The target is SpoIIAA-like, from Salinimicrobium.

Target sequence: MARPLKTLELEFTVLEFFDNYVISQPREGELLAGKQVAALVEVCSDFYAEKNFVYLSYRVNDYNVNPTIYLNLNEVRNLAGIGVVSRKPSSLNMASFEKRFCKIPYEIFLDLDKALLWTQEVIEEKNKKADL

Starting minibinder sequence: QDEVERLDRKFYRLYRRSGNLDFYYRYFRMFKRSFEEAEKKNSKESEKEKEEIKIVLKELVKLAEEIVAAQ

Here is the predicted structure of the unmutated complex.
Amino acid sequence: MARPLKTLELEFTVLEFFDNYVISQPREGELLAGKQVAALVEVCSDFYAEKNFVYLSYRVNDYNVNPTIYLNLNEVRNLAGIGVVSRKPSSLNMASFEKRFCKIPYEIFLDLDKALLWTQEVIEEKNKKADL
Amino acid sequence: QDEVERLDRKFYRLYRRSGNLDFYYRYFRMFKRSFEEAEKKNSKESEKEKEEIKIVLKELVKLAEEIVAAQ
Repeated sequence: MARPLKTLELEFTVLEFFDNYVISQPREGELLAGKQVAALVEVCSDFYAEKNFVYLSYRVNDYNVNPTIYLNLNEVRNLAGIGVVSRKPSSLNMASFEKRFCKIPYEIFLDLDKALLWTQEVIEEKNKKADL
Repeated sequence: QDEVERLDRKFYRLYRRSGNLDFYYRYFRMFKRSFEEAEKKNSKESEKEKEEIKIVLKELVKLAEEIVAAQ
């Protein structure tokens, strides 16, 4: 089992930071909207600075997302992609709807191993664009 | 407001035609309530919130249309 480099508890989620990805486990019954996204952007910027990273949502709890949060995520220049990991049909349905609003790479996975493989691909693609 | 009520009636008509829309109708109603709450605030911040919610409601109706068309 890999150990995170840092664990941070926020009011609405728990974050585990790794070298180029962060795993978020939102708490039961929470709503992720503009205020929550602003907090996530701040803490991820503090940890990654200008380093490219992927945000992975590990959906073991039921929570809601306001999908308009995705409309401006391309302004987070070093956010290379968003992955959702879940085996719950309701979470998969919600993520599929959310994907319709997202302008950066967004993918849905049944297990974390597949999401981590995808993470490396997305980071590699982002790094190639930055070398221009 | 008039557009939101129009979208609600349209979603409901689609909802009655398909058993596959229960989750999305609950989701639609959640955002409609959020729109109504934003209307009560009547501020510049709530105007942006209302416009964003309309985008979500329109996309939910579009998704419902796609689901009904596919059955």

All structures and binding outcomes here are in silico predictions, not measurements.

Variant p.Phe23Thr/p.Glu52Lys is predicted to behave as a compromised binder, and the starting design remains the incumbent. On binder helix 2, Phe23 rests against target Asn93 and Met94, which the smaller threonine no longer holds, and binder Tyr27 also loses target Phe97. On helix 3, Lys52 meets target Thr68 just as the glutamate does. Lost packing is a plausible cause, but it cannot be separated from the charge reversal.

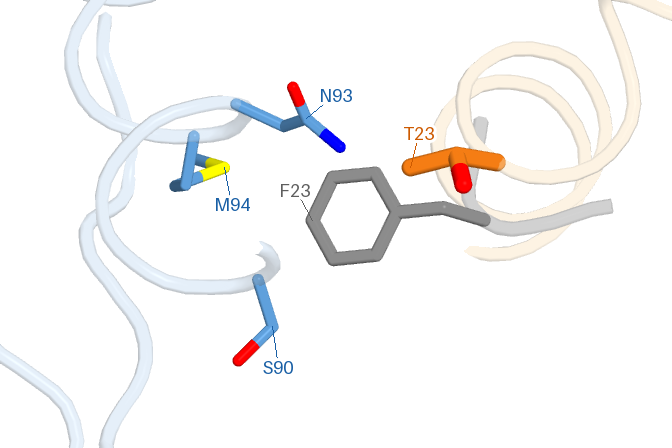
Mutation p.Phe23Thr, with the old side chain gray, the new one orange, and target Ser90, Asn93 and Met94 blue. Throughout, dashed lines are the polar contacts of just the one model drawn; the text follows the consensus of the predictions, so the two can differ.

For p.Glu52Ile against the target, the prediction is strongly unfavorable. Binder Glu52 lies against target Thr68, and with isoleucine there the binder cannot be placed reliably. This polar spot may be ill suited to a branched hydrocarbon.

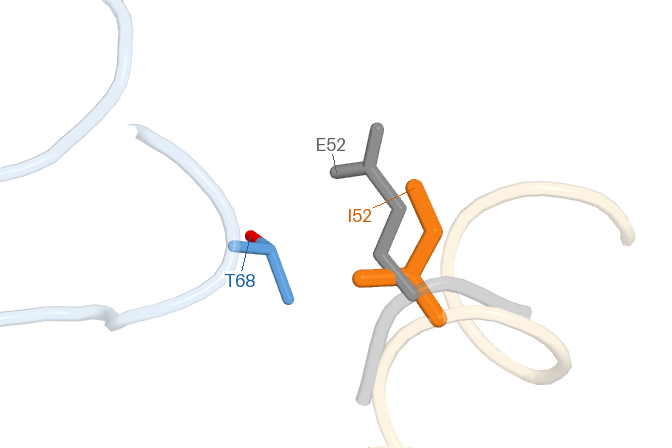
Mutation p.Glu52Ile beside target Thr68.

In the model, p.Tyr27Val/p.Glu59Asp appears highly detrimental to binding. The incumbent's Tyr27 hydrogen-bonds to the backbone of target Val65 and covers Met94 and Phe97. Its Glu59 runs along target Phe97, Arg100 and Phe101, forming a salt bridge with the arginine. Both replacements are shorter, so either could explain why no dependable complex emerges.

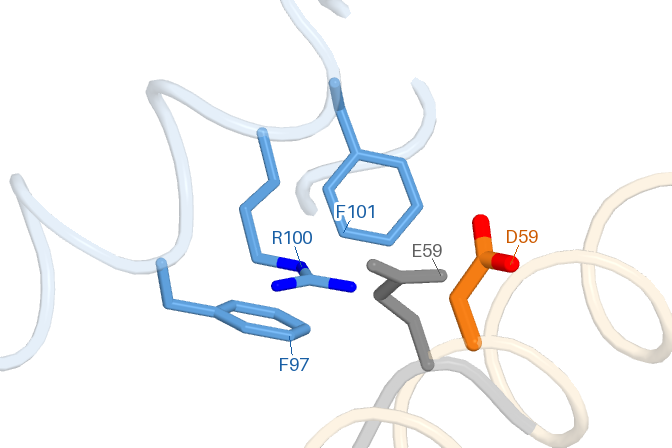
Mutation p.Glu59Asp with target Phe97, Arg100 and Phe101.

Variant p.Tyr27Trp/p.Val56Ile/p.Glu59Asp/p.Leu60Glu is modelled as a severely compromised binder. All four original side chains touch target Phe97, with binder Val56 also reaching target Pro67 and Phe101, whereas the variant has no settled position. Added bulk, a shorter acid and a new charge beside the aromatic ring are all possible causes.

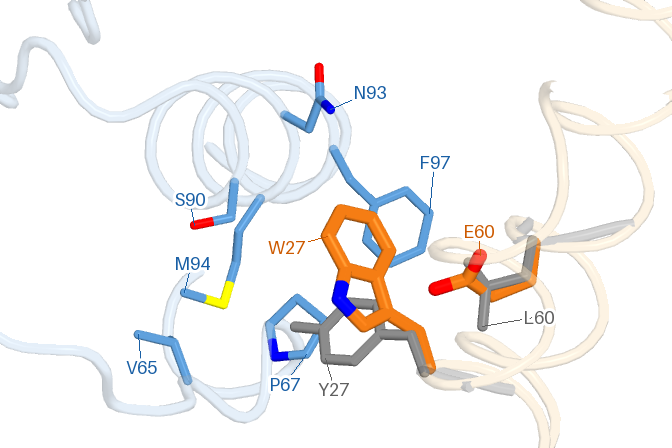
Mutations p.Tyr27Trp/p.Leu60Glu laid onto the earlier design's pose, with target Val65, Pro67, Met94 and Phe97 among the residues drawn.

The computed effect of p.Phe31Ile/p.Glu59Gln/p.Leu63Lys/p.Glu66Arg is strongly unfavorable. Binder Glu59 and Glu66 both pair with target Arg100, and binder Leu63 lies against that arginine and Phe97. The design removes both acids and adds positive charges, which probably repel the arginine. It also alters binder Phe31, next to target Asn66 and Pro67, so the uncertain docking cannot be assigned to one mutation.

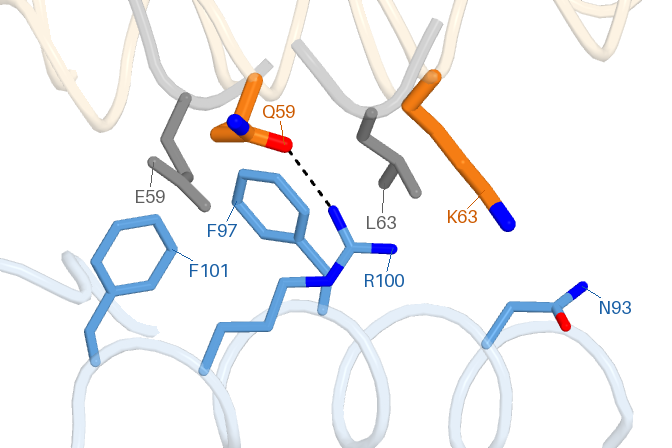
Mutations p.Glu59Gln/p.Leu63Lys with target Asn93, Phe97, Arg100 and Phe101.

The pair p.Ile55Leu/p.Leu63Phe appears beneficial to predicted binding, and this design becomes the incumbent. Both positions are on binder helix 3. Ile55 only grazes target Phe101, while leucine settles against it. Binder Phe63 retains the contacts with target Phe97 and Arg100 and adds Ser96. Fuller coverage of this target helix is a reasonable explanation, since a ring can lie against both aromatic and arginine side chains, but the credit belongs to the pair.

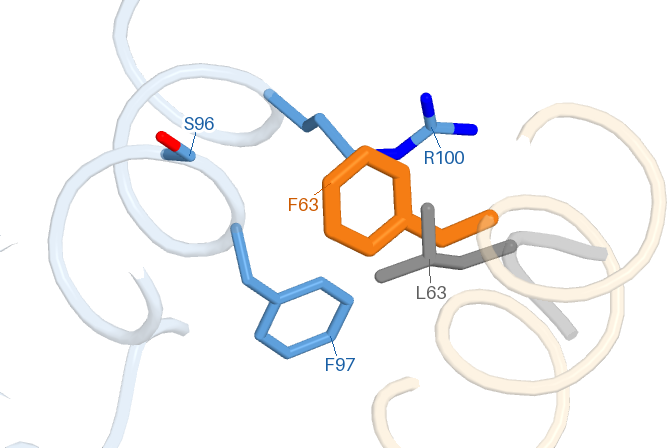
Mutation p.Leu63Phe with target Ser96, Phe97 and Arg100.

Variant p.Val56Trp is expected to be a much poorer binder. The incumbent's Val56 fits against target Pro67 and Phe97, and tryptophan leaves no credible bound arrangement. The indole is probably too large for a space that valine fills.

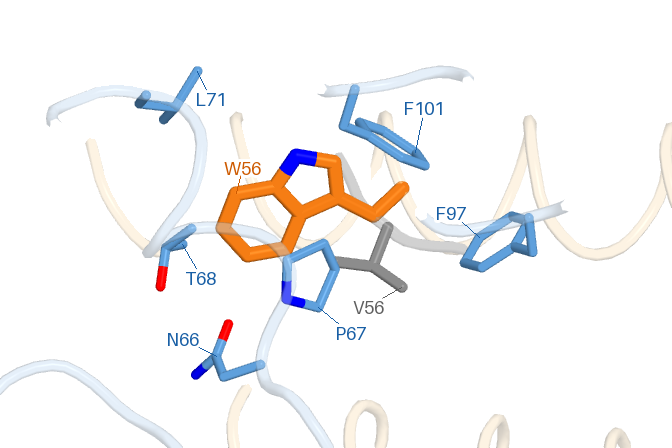
Mutation p.Val56Trp with target Asn66, Pro67, Thr68, Leu71, Phe97 and Phe101.

For p.Lys62Pro/p.Phe63Tyr, the prediction is unfavorable. Binder Tyr63 keeps the ring's contacts with target Ser96, Phe97 and Arg100, and binder Pro62 gives up only a glancing touch on that arginine. The contacts therefore explain little. Proline may distort helix 3, or the added hydroxyl may be poorly accommodated.

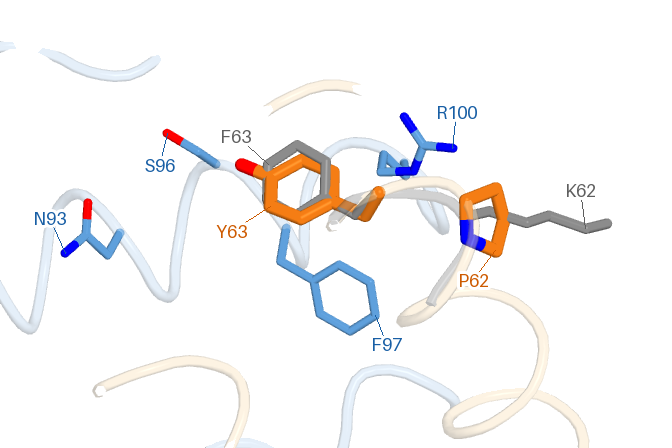
Mutations p.Lys62Pro/p.Phe63Tyr with target Asn93, Ser96, Phe97 and Arg100.

Mutation p.Phe63Lys appears highly detrimental to modelled binding. Where the ring sits firmly on target Ser96, Phe97 and Arg100, lysine merely brushes them. Binder Tyr24 also loses target Asn93, and a new contact between binder Leu55 and target Leu71 does not compensate. The likely cost is trading a broad nonpolar surface for a positive charge beside an arginine.

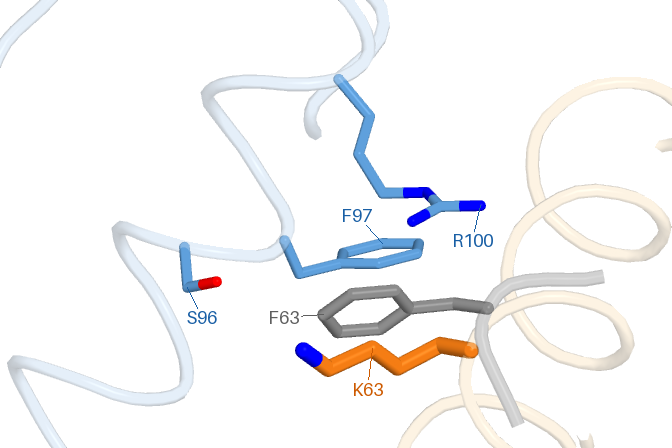
Mutation p.Phe63Lys with target Ser96, Phe97 and Arg100.

Variant p.Leu55Met behaves in the model as a binder about equivalent to the incumbent, and leucine is kept. The side chain exchanges target Phe101 for Leu71, suggesting that one hydrophobic contact can stand in for another here.

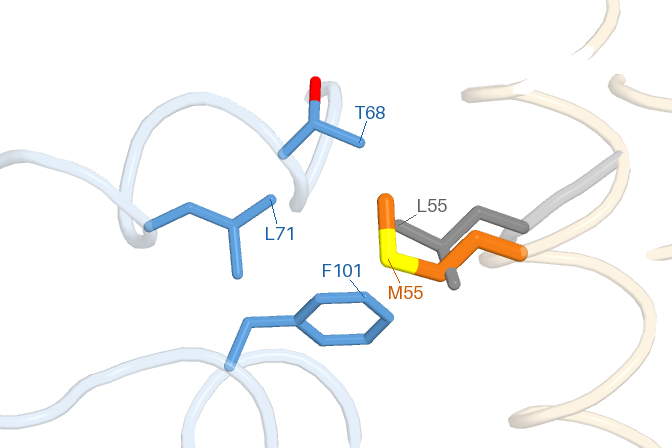
Mutation p.Leu55Met with target Thr68, Leu71 and Phe101.

Against this target, p.Glu59Tyr is computed to be strongly unfavorable. Tyrosine cannot reproduce the glutamate's salt bridge with target Arg100, and the binder's placement becomes unreliable. Although target Phe97 and Phe101 are adjacent, an aromatic ring seems no substitute for the acid.

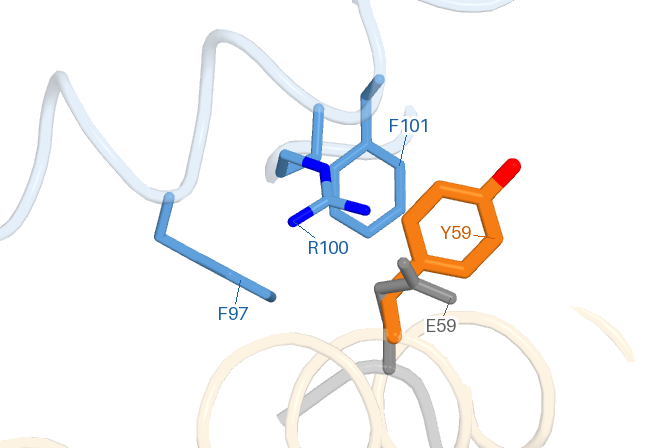
Mutation p.Glu59Tyr with target Phe97, Arg100 and Phe101.

The combination p.Tyr27Phe/p.Glu59Asp/p.Phe63His/p.Glu66Tyr appears highly detrimental to predicted binding. Binder position 27 loses its hydroxyl, the likely partner of the target Val65 backbone. Around target Arg100, one binder acid is shortened, the other is removed, and the ring between them becomes more polar. No trustworthy complex results, and the individual effects are unresolved.

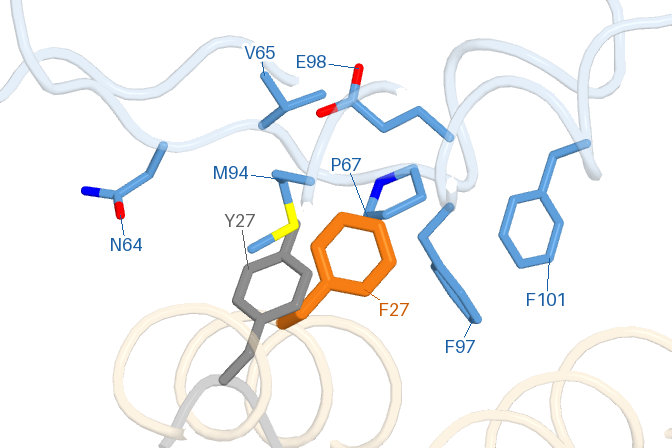
Mutation p.Tyr27Phe with nearby target residues, including Val65, Met94 and Phe97.

Variant p.Phe31Glu is predicted to be a greatly improved binder and becomes the incumbent. On binder helix 2, Phe31 leans on target Asn66 and Pro67, whereas glutamate makes no lasting contact. The hydrogen bond from binder Tyr27 to target Val65 disappears too. These losses do not explain the gain. Perhaps replacing the ring with a solvent-friendly side chain lets the rest of the interface seat better.

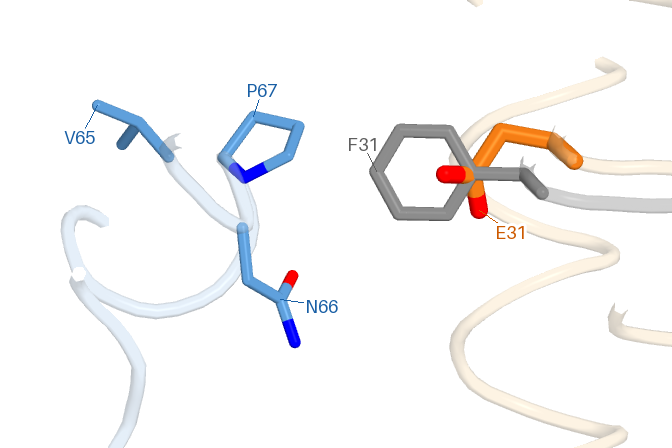
Mutation p.Phe31Glu with target Val65, Asn66 and Pro67.

For p.Arg17Lys, the prediction is essentially no effect, and arginine stays. Neither side chain engages the target from this site on binder helix 1, and the charge is conserved.

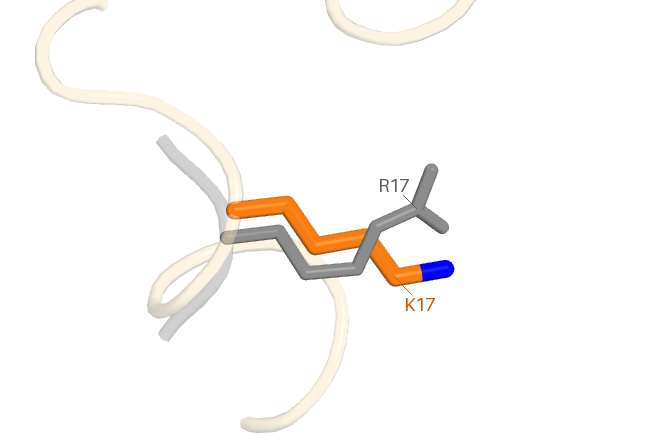
Mutation p.Arg17Lys, with no target residue near enough to draw.

The set p.Gly19Lys/p.Asp22Pro/p.Ser34Lys/p.Lys41Ser appears beneficial to computed binding, and all four mutations carry forward. Binder positions 19 and 41 lie in loops, and 22 and 34 in helix 2. None holds a target contact before or after, so the cause is unclear. Proline near the start of a helix can stiffen a fold, and the net charge shifts, but neither effect is isolated.

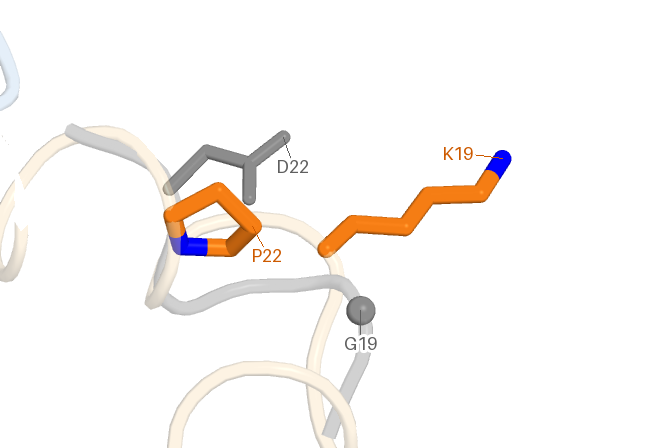
Mutations p.Gly19Lys/p.Asp22Pro, with no target residue near enough to draw.

Variant p.Phe23Met is modelled as a compromised binder. Methionine keeps target Asn93 and Met94 but misses Ser90, which the incumbent's ring also reaches. Together with the earlier design containing threonine here, this suggests that the patch prefers a broad aromatic side chain.

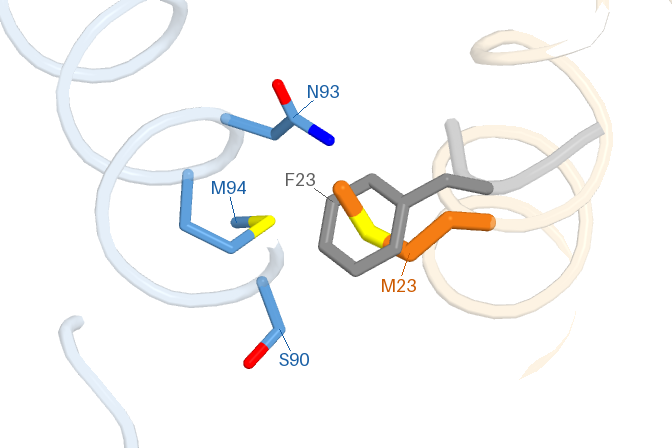
Mutation p.Phe23Met with target Ser90, Asn93 and Met94.

The predicted effect of p.Glu59Asp alone is strongly unfavorable. Aspartate keeps the charge but is one methylene shorter, and the binder no longer docks convincingly. Glutamate's length is probably needed to lie along target Phe97 and Phe101 while pairing with Arg100. This mutation may have been enough to undermine the three earlier designs containing it, so those say little about their other mutations.

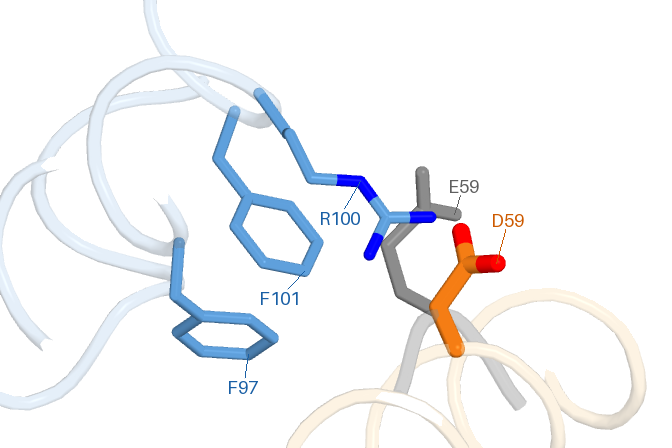
Mutation p.Glu59Asp with target Phe97, Arg100 and Phe101.

Mutation p.Glu59Lys appears highly detrimental to binding in the model. It replaces the salt-bridge partner of target Arg100 with a like charge, and no well-defined complex remains. Alongside the aspartate and tyrosine results, this implies that the position needs both reach and negative charge.

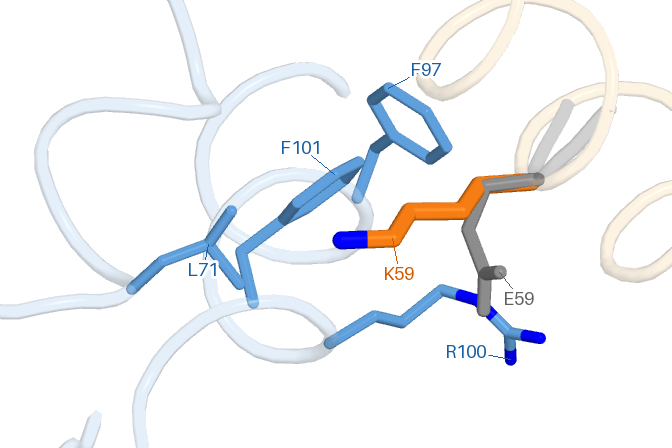
Mutation p.Glu59Lys laid onto the earlier design's pose, with target Leu71, Phe97, Arg100 and Phe101.

Variant p.Leu60Ala is expected to bind about as well as the incumbent, which is retained. Alanine still touches target Phe97, although binder Glu52 loses its packing against target Thr68 and binder Leu55 parts from target Phe101. Neither those contacts nor leucine's bulk at position 60 seems essential in this background.

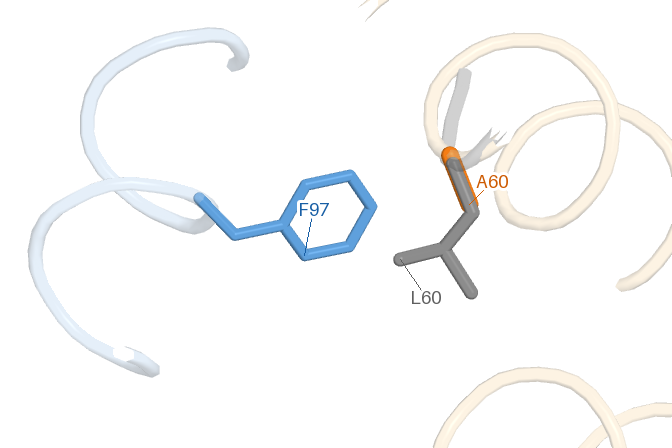
Mutation p.Leu60Ala beside target Phe97.

The best design overall carries p.Gly19Lys/p.Asp22Pro/p.Phe31Glu/p.Ser34Lys/p.Lys41Ser/p.Ile55Leu/p.Leu63Phe. It is predicted to bind far better than the start, with a confidently modelled interface.

Final sequence: QDEVERLDRKFYRLYRRSKNLPFYYRYFRMEKRKFEEAEKSNSKESEKEKEEIKLVLKELVKFAEEIVAAQ

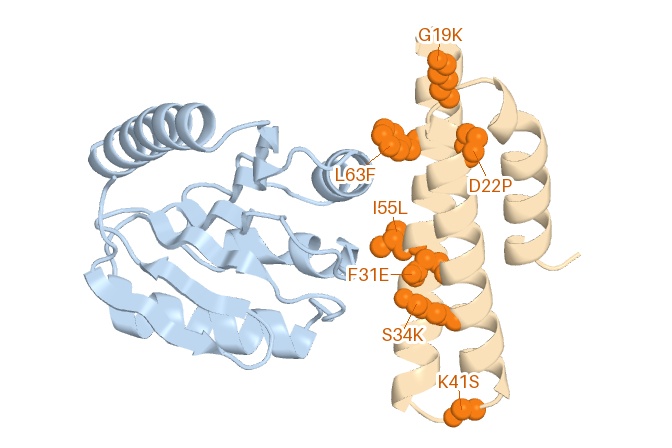
The whole final complex, with the target pale blue, the binder pale orange, and side chains that differ from the start as orange spheres.

The predictions favor a binder that surrounds target Phe97 and Phe101 with nonpolar surface and offers acids to target Arg100. On binder helix 3, the clearest requirement is Glu59, with Glu66 supplying a further salt bridge that is never tested alone. Position 63 favors phenylalanine, and position 56 suits a compact hydrophobic residue such as valine. Glu52 is worth keeping, and in the final design it hydrogen-bonds to target Asn66 and touches Thr68. Binder position 55 accepts leucine or methionine, and position 60 leucine or alanine.

On binder helix 2, the favored design presents aromatic rings: Phe23 to target Ser90, Asn93 and Met94, Tyr24 to target Asn93 with a hydrogen bond to its backbone, and Tyr27 to target Met94 and Phe97. Binder position 31 fares much better as glutamate than as phenylalanine, despite giving up contact. The predictions argue against lysine at binder positions 59 or 63, aspartate or tyrosine at 59, tryptophan at 56, isoleucine at 52, and losing the ring at 23.